The surface covered by the binder was a patch of strands and neighbouring loops on an NFACT RNA-binding domain-containing protein from a viral metagenome. The starting design, a 65-residue minibinder, laid a short strand along one target strand and set its first helix beside a nearby loop.

Target: MKMFTRYIPSIKDTIVYKKGRDAQDNFDLIDASKDNDIWFHIHGESSAHVVASIDDLKISLDKKQLRDIIKQGAVICKEQSSYKSSKNVPIVYTRIKNVEKSRPVGTVSIYDGKIIKI

Starting binder: QLEVMERYYEVLEEFLETTTAKGEVREAQEKLLSLAAQGRFKEAADSAERFLASHGINFKVIPGQ

Backbone model:
Amino acid sequence: MKMFTRYIPSIKDTIVYKKGRDAQDNFDLIDASKDNDIWFHIHGESSAHVVASIDDLKISLDKKQLRDIIKQGAVICKEQSSYKSSKNVPIVYTRIKNVEKSRPVGTVSIYDGKIIKI
Amino acid sequence: QLEVMERYYEVLEEFLETTTAKGEVREAQEKLLSLAAQGRFKEAADSAERFLASHGINFKVIPGQ
């Protein structure tokens, strides 16, 4: 796994993001994540998985704070992909509790995926 | 692609167990298998996703490769 930290002014705190390095590492990342962490992927294309480790935060997040965390996670997901220079890249995200490991390794199924374009 | 199609079929089977719309689910399963047999895997996935969405189930398989 590769780790990224980002300071988010709206929460006055630093959020940890993690990226899988390959298909097995993407699965290990899911296993290491908590139910309310946020999972990110390029919509419709192969990419690394990214997770925002937010379940352990000791504060309740409002809608703006969550949006800011999601936007930064989507930026990291795009920057770590073949689409880093593209415009308007669709990023799918959902809570880890809605992500299920499937077959073959690296393949997941998701419920309630949402799209943010960056 | 066959494993992705199997996962969509499995989710349709799970929905079949809890819905009153059993005939519709069987038709969606038949369409999935027919498209997959023709090698039209993207169309098969899209068909299953749209069917599930029409019944309030937002579901997608994200292939690893």
């Amino acid at each position: 796994m590769k780790m990224f930290t980002r300071y988010i002014p709206s929460i006055k705190d630093t959020i940890v993001y993690k990226k899988g390095r390959d298909a097995q590492d993407n699965f290990d990342l899911i296993d290491a994540s908590k139910d309310n962490d946020i999972w990110f992927h390029i919509h419709g294309e192969s990419s690394a998985h990214v997770v925002a480790s937010i379940d352990d935060l000791k504060i309740s997040l409002d809608k703006k704070q969550l949006r800011d965390i999601i936007k930064q996670g989507a930026v990291i997901c795009k920057e770590q992909s073949s689409y880093k220079s593209s415009k308007n890249v669709p990023i799918v995200y959902t809570r880890i509790k809605n992500v299920e490991k499937s077959r073959p390794v690296g393949t997941v199924s998701i419920y309630d995926g949402k799209i943010i374009k960056i | 692609q066959l494993e992705v199609m199997e996962r969509y079929y499995e989710v349709l089977e799970e929905f079949l167990e809890t819905t009153t719309a059993k005939g519709e689910v069987r038709e969606a399963q038949e369409k999935l298998l027919s498209l997959a047999a023709q090698g039209r895997f993207k169309e098969a996935a899209d068909s299953a996703e749209r069917f599930l969405a029409s019944h309030g189930i937002n579901f997608k398989v994200i292939p690893g490769q």

Every structure and outcome here came from computation, and none from an assay. In each round a script made replacements in the best binder so far, the template, and the variant was compared with it.

Round 1 changed glutamate 10 to asparagine and proline 63 to methionine. Here the pair sharply lowered predicted binding. Binder Glu10, in the first helix, had formed a salt bridge with target Arg103, while Pro63, in the loop after the strand, had only grazed target Gly106 and Thr107. The variant could not be placed reliably, so the effects of losing the charge and losing the rigid proline could not be separated.

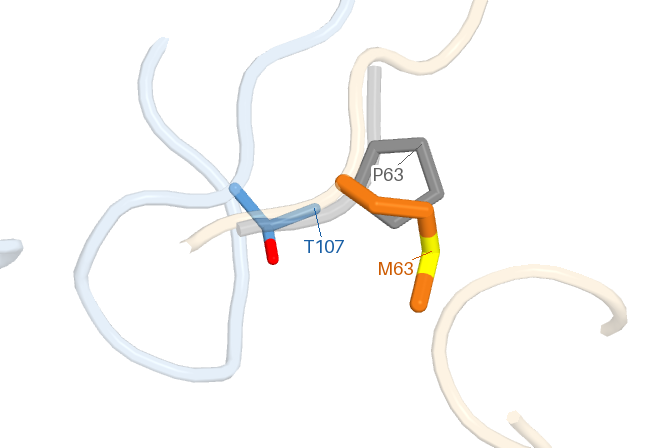
Proline 63 to methionine near target Thr107, with the old side chain gray, the new one orange and target residues blue. The close-ups each come from a single predicted structure, whose polar contacts are dashed; the text goes by what most predictions agree on, which may be fewer bonds.

Round 2 tested glutamine 29 to methionine, which was predicted to bind more strongly than the template. Neither side chain at this position in the second helix made lasting contact with the target, so the contacts did not explain the gain. The variant became the template.

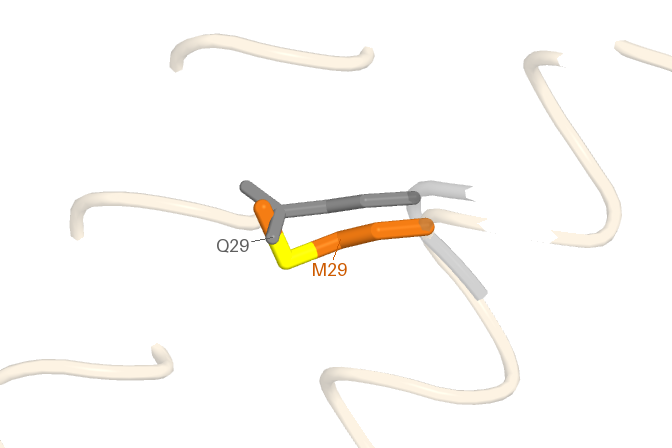
Glutamine 29 to methionine, with no target residue close enough to draw.

In round 3, asparagine 58 to alanine with isoleucine 62 to threonine appeared to leave the modelled binder much worse at binding. Binder Asn58, just before the strand, had paired backbones with target Asp112, rested against it and hydrogen-bonded to the Gly113 backbone. Binder Ile62 had nestled among target Trp39, His41, Val108 and Ile110, a largely nonpolar site that probably suited threonine's hydroxyl poorly. No dependable pose emerged, and either replacement could have been responsible.

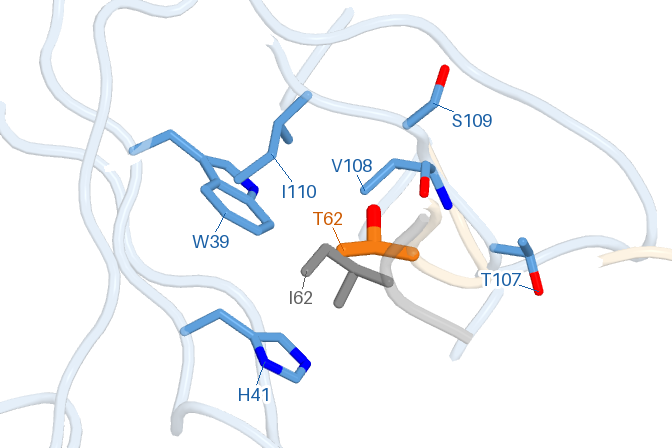
Isoleucine 62 to threonine, overlaid on the earlier pose, among target Trp39, His41, Val108 and Ile110.

Under round 4's replacements, phenylalanine 59 to leucine and isoleucine 62 to leucine, predicted affinity went down steeply. Binder Phe59 had lain against target Ser109 and Tyr111, and Ile62 had both filled its site and paired backbones with target Val108. The binder moved to a different pose in which neither leucine held the target. Both positions stayed hydrophobic, which suggested that shape mattered at one or both.

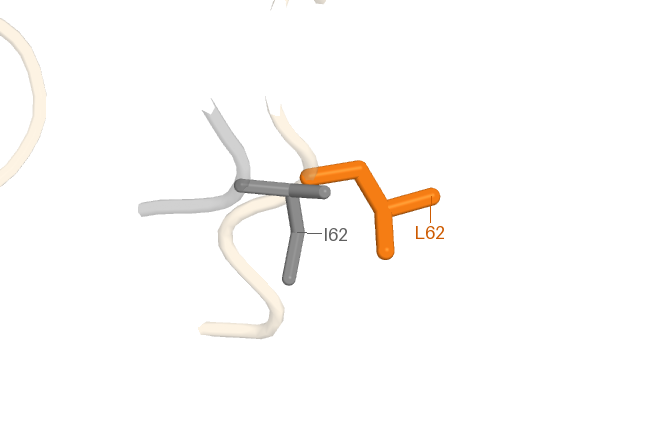
Isoleucine 62 to leucine, with the old binder overlaid on the new pose and no target residue in drawing range.

Once glutamate 3 to aspartate and proline 63 to phenylalanine were made in round 5, the modelled interaction was undermined. Binder Glu3, in the first helix, had leaned on target Arg103 and Pro104, but the shorter aspartate reached only Arg103. The new phenylalanine met Pro104 instead, while binder Glu10 lost its salt bridge to Arg103. The helix may have settled less well against this loop.

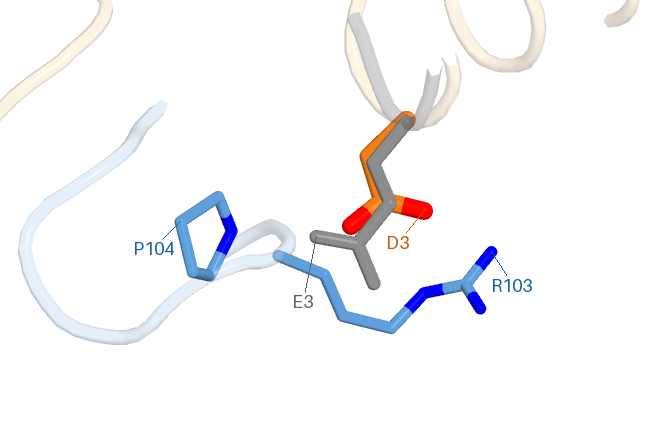
Glutamate 3 to aspartate beside target Arg103 and Pro104.

Round 6's variant, glutamate 10 to aspartate, had lower predicted affinity than the template. The salt bridge to target Arg103 vanished and nothing replaced it. Aspartate carries the same charge on a side chain one carbon shorter, so the bridge seemed to need glutamate's reach as well as its charge.

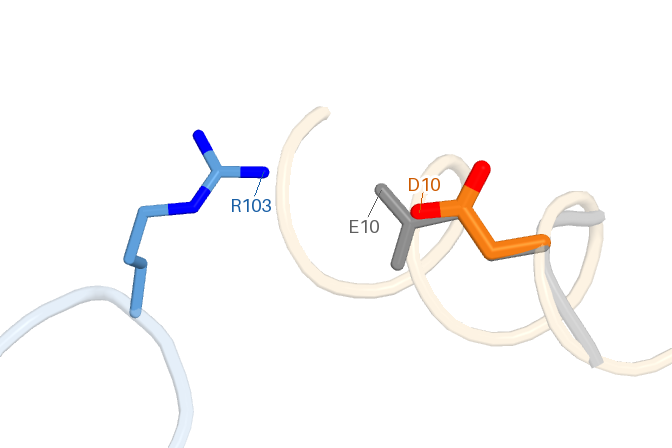
Glutamate 10 to aspartate near target Arg103.

Round 7 changed glutamate 27 to lysine, and here predicted binding stayed about level. This position in the second helix had no persistent target contact with either charge, consistent with the reversal making little difference. The template was kept.

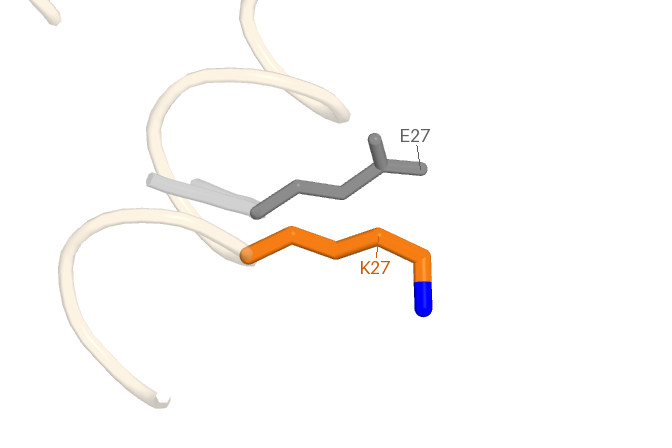
Glutamate 27 to lysine, with no target residue near enough to show.

In round 8, arginine 7 to glutamate gave weaker predicted binding than the template. Binder Arg7, in the first helix, had made a salt bridge with target Glu100. The glutamate found a hydrogen bond to target Ser102, but this apparently could not compensate for losing the bridge and bringing like charges near each other.

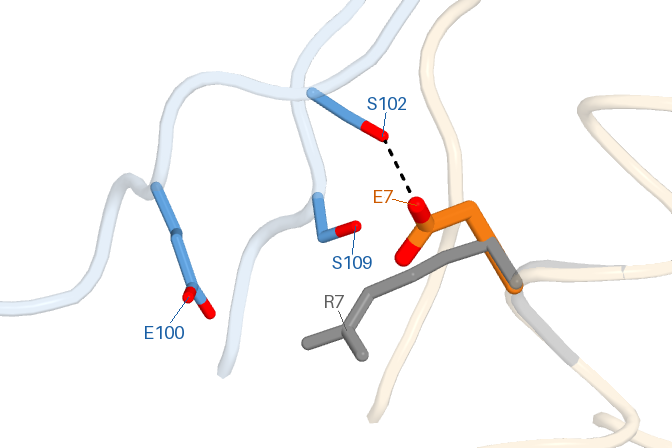
Arginine 7 to glutamate with target Glu100, Ser102 and Ser109.

In round 9, glutamate 6 to tyrosine with glutamate 10 to serine appeared to leave the modelled binder worse at binding. In this template, binder Glu6 had only brushed target Arg103, while Glu10 bridged to it. Neither new residue engaged the target. Losing the bridge was a plausible cause given round 6, although the tyrosine's share remained unknown.

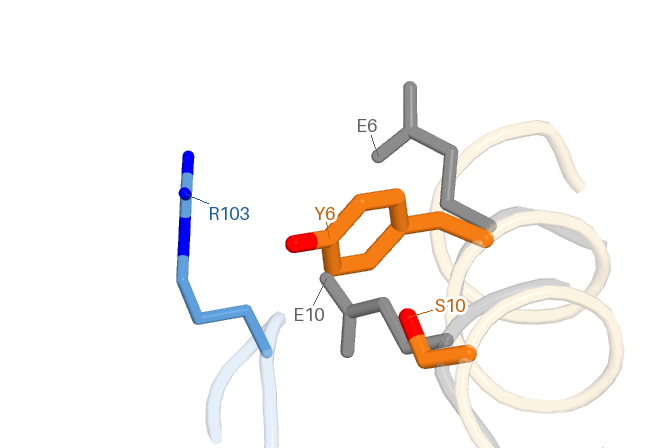
Glutamate 6 to tyrosine and glutamate 10 to serine near target Arg103.

Under glutamine 1 to methionine and glutamate 27 to lysine, in round 10, predicted affinity went up. Neither the binder's first residue nor position 27 held the target before or after, leaving the gain unexplained by contacts. The lysine alone had made little difference in round 7, which pointed to the methionine or to the combination. Both were carried into the new template.

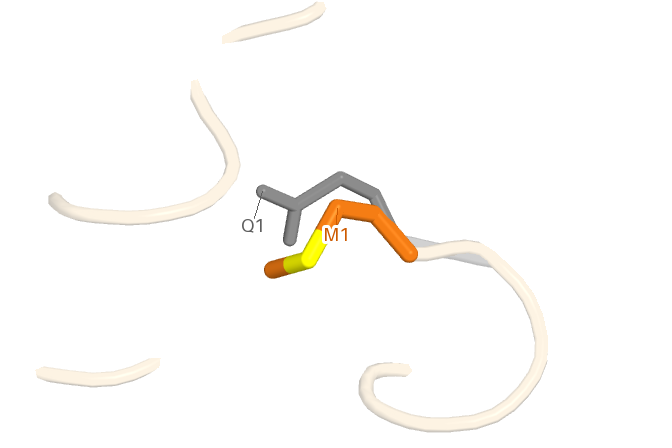
Glutamine 1 to methionine, with no target residue in drawing range.

Once round 11 changed glutamate 10 to lysine and asparagine 58 to arginine, the predicted interaction was weakened. Lysine lost the bridge to target Arg103 and brought a like charge to its neighbourhood. The binder's new arginine kept the backbone pairing and packing with target Asp112, but not the hydrogen bond to Gly113. Either loss could have contributed.

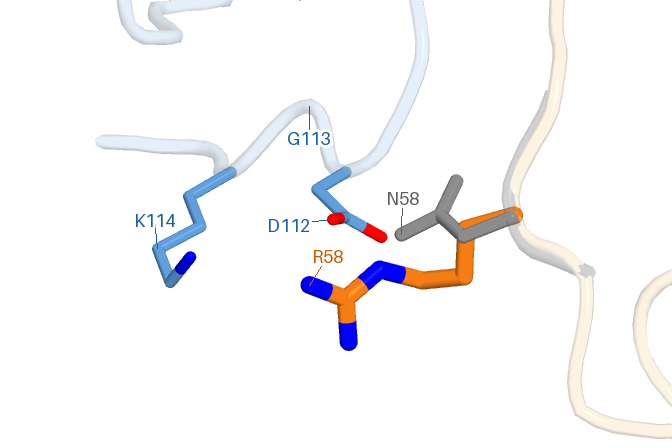
Asparagine 58 to arginine beside target Asp112, Gly113 and Lys114.

Round 12's variant, asparagine 58 to glycine with glycine 64 to aspartate, had far lower predicted affinity. Without a side chain, binder position 58 kept only its backbone bond to target Asp112. In the binder's tail, Asp64 retained the backbone hydrogen bond to target Thr107 and added packing against Gly106. Binder Gln65 gained a backbone bond to target Ser46, while binder Glu3 slipped off Pro104. The added tail contacts evidently did not offset what was lost.

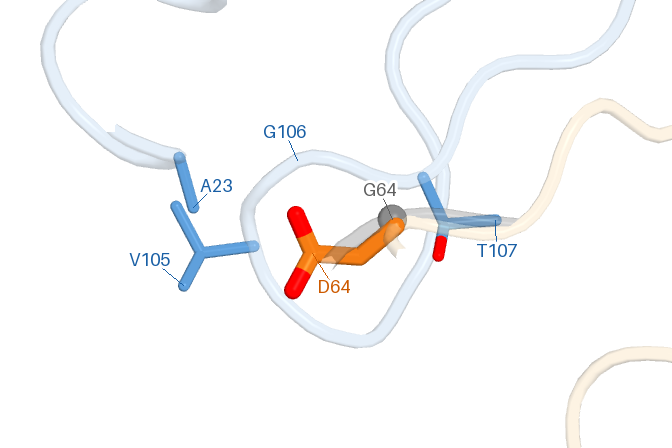
Glycine 64 to aspartate near target Val105, Gly106 and Thr107.

Round 13 changed glutamate 10 to leucine and phenylalanine 59 to tyrosine, and here predicted binding fell. The tyrosine still lay against target Ser109 and Tyr111 and added a hydrogen bond to Ser109. Leucine, having no charge, could not maintain the bridge to target Arg103. That loss may have accounted for the result, so the tyrosine's own worth stayed open.

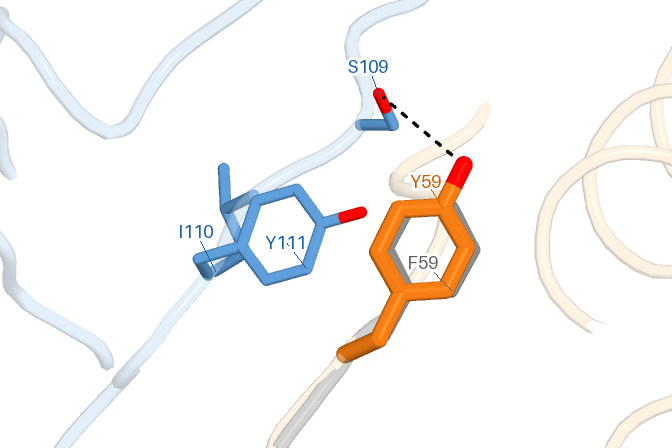
Phenylalanine 59 to tyrosine against target Ser109, Ile110 and Tyr111.

Round 14 tested glutamate 13 to glutamine with alanine 48 to valine, giving stronger predicted binding than the template. These positions, in the first and third helices, made no sustained target contact in either version. An effect on the binder's own fold was conceivable, but the contacts offered no explanation and neither replacement was tested alone. Both entered the template.

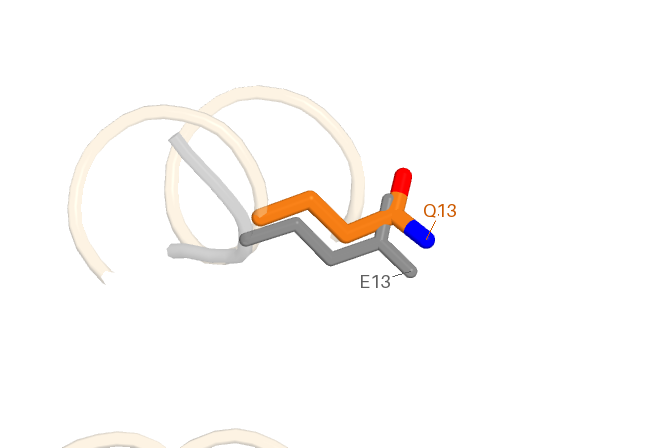
Glutamate 13 to glutamine, with no target residue close enough to appear.

In round 15, isoleucine 57 to valine with phenylalanine 59 to tryptophan appeared to leave the modelled binder poorer at binding. Like the residues they replaced, the valine, in the loop before the strand, touched target Tyr111, and the tryptophan touched Ser109 and Tyr111. Binder Lys60, however, shifted from target His43 to Ile110. A smaller side chain beside a bulkier one may have altered how the strand sat.

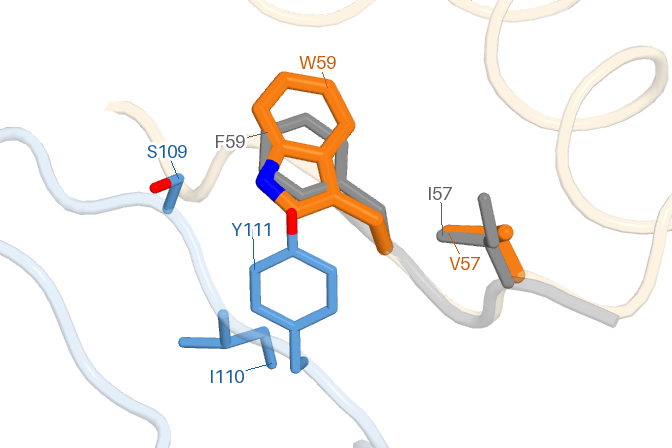
Isoleucine 57 to valine and phenylalanine 59 to tryptophan beside target Ser109, Ile110 and Tyr111.

Under round 16's asparagine 58 to methionine and lysine 60 to asparagine, computed affinity dropped a long way. Both binder positions kept their backbone bonds, to target Asp112 and Ile110 respectively. The methionine lost the packing on Asp112 and the bond to Gly113, and the short Asn60 rested on Ile110 where lysine had reached target His43. Backbone pairing alone seemed insufficient.

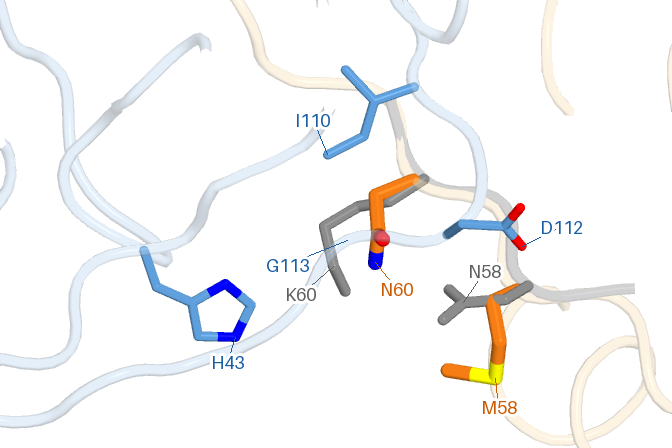
Asparagine 58 to methionine and lysine 60 to asparagine with target His43, Ile110, Asp112 and Gly113.

Once valine 4 to arginine and asparagine 58 to glutamine were made in round 17, the modelled interaction was badly undermined. Binder Val4, in the first helix, had skimmed target Arg103 and Thr107, whereas the arginine made no stable contact. Glutamine offered the same amide as asparagine, one carbon farther out, yet kept only the backbone bond to target Asp112. That suggested a close geometric fit for asparagine, though the added positive charge near Arg103 could also have hurt.

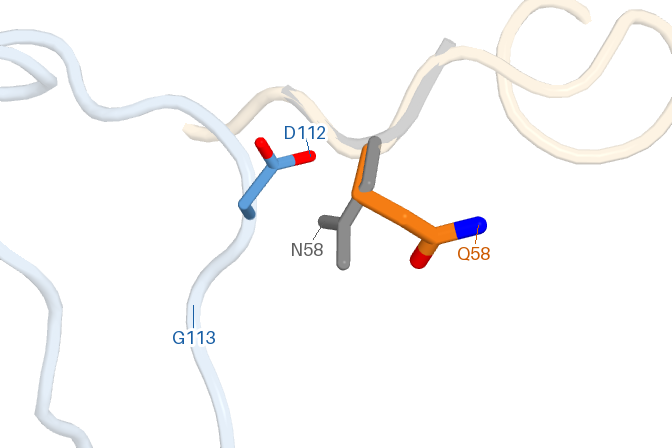
Asparagine 58 to glutamine beside target Asp112 and Gly113.

Round 18's variant, valine 61 to alanine, had much lower predicted affinity. Binder Val61, in the strand, had only light contact with target Thr107, Val108 and Ser109, and alanine still grazed the latter two. Yet binder Glu3 lost its packing on target Arg103, and binder Ile57 left Tyr111. Binder Lys60 gained contact with target Val92 and Ile110, and Gly64 a backbone bond to Ser46. Valine favors strand geometry more than alanine does, so it may have held the strand in position for its neighbours.

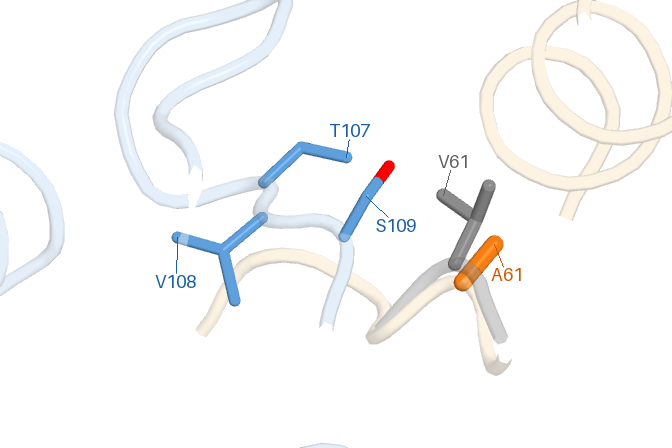
Valine 61 to alanine opposite target Thr107, Val108 and Ser109.

Round 19 changed glutamate 3 to aspartate and proline 63 to asparagine, and here the pair lowered predicted binding. The aspartate formed a salt bridge with target Arg103 but, as in round 5, did not reach Pro104. Binder Asn63 hydrogen-bonded to target Thr107, and binder Gln65 gained a backbone bond to Ser46. These polar additions may have been worth less than the Pro104 contact or the proline's rigidity.

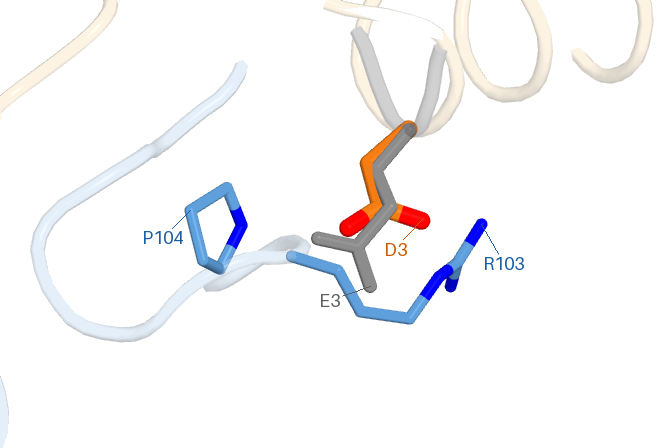
Glutamate 3 to aspartate next to target Arg103 and Pro104.

The best design overall was the template from round 14. It carried glutamine 1 to methionine, glutamate 13 to glutamine, glutamate 27 to lysine, glutamine 29 to methionine and alanine 48 to valine. Its interface was modelled with confidence, and it was predicted to bind far better than the start. It retained all the starting contacts, and binder Gln65 now also rested against target Ser47 and hydrogen-bonded to its backbone.

Final binder: MLEVMERYYEVLQEFLETTTAKGEVRKAMEKLLSLAAQGRFKEAADSVERFLASHGINFKVIPGQ

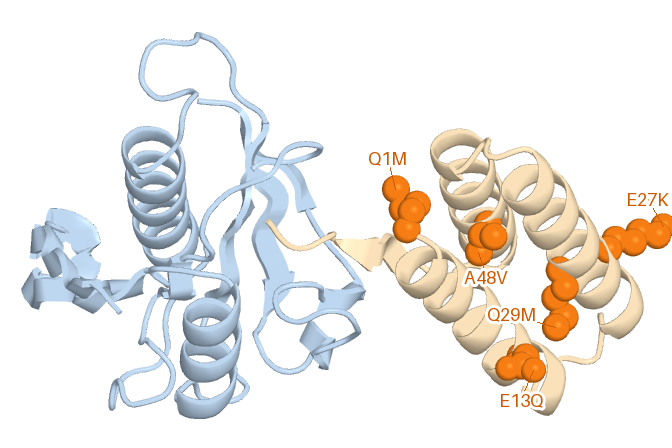
The whole final complex, with the target pale blue, the binder pale orange and the side chains that differ from the start as orange spheres.

For this target, the predictions favored a binder strand paired with the backbone of target Val108, Ile110 and Asp112 and carrying closely fitted side chains. These were hydrophobic Ile57 and aromatic Phe59 against target Tyr111, the short amide of Asn58 at Asp112 and Gly113, long Lys60 reaching His43, and branched Ile62 among Trp39, His41, Val108 and Ile110. Binder Val61 mattered despite its light contact, and Pro63 and Gly64 were never bettered. On the first helix, the predictions favored long side chains of complementary charge: Glu10 facing target Arg103, with Glu3 and Glu6 alongside, and Arg7 facing target Glu100. The evidence was firmest for binder positions 7, 10 and 61, since the others were changed only in pairs.

The predictions disfavored shortening or reversing the charges at those salt bridges, trimming or reshaping the strand's side chains, and trading established contacts for extra hydrogen bonds in the tail. Every computed gain came from keeping the interface residues and making replacements at positions with no lasting target contact.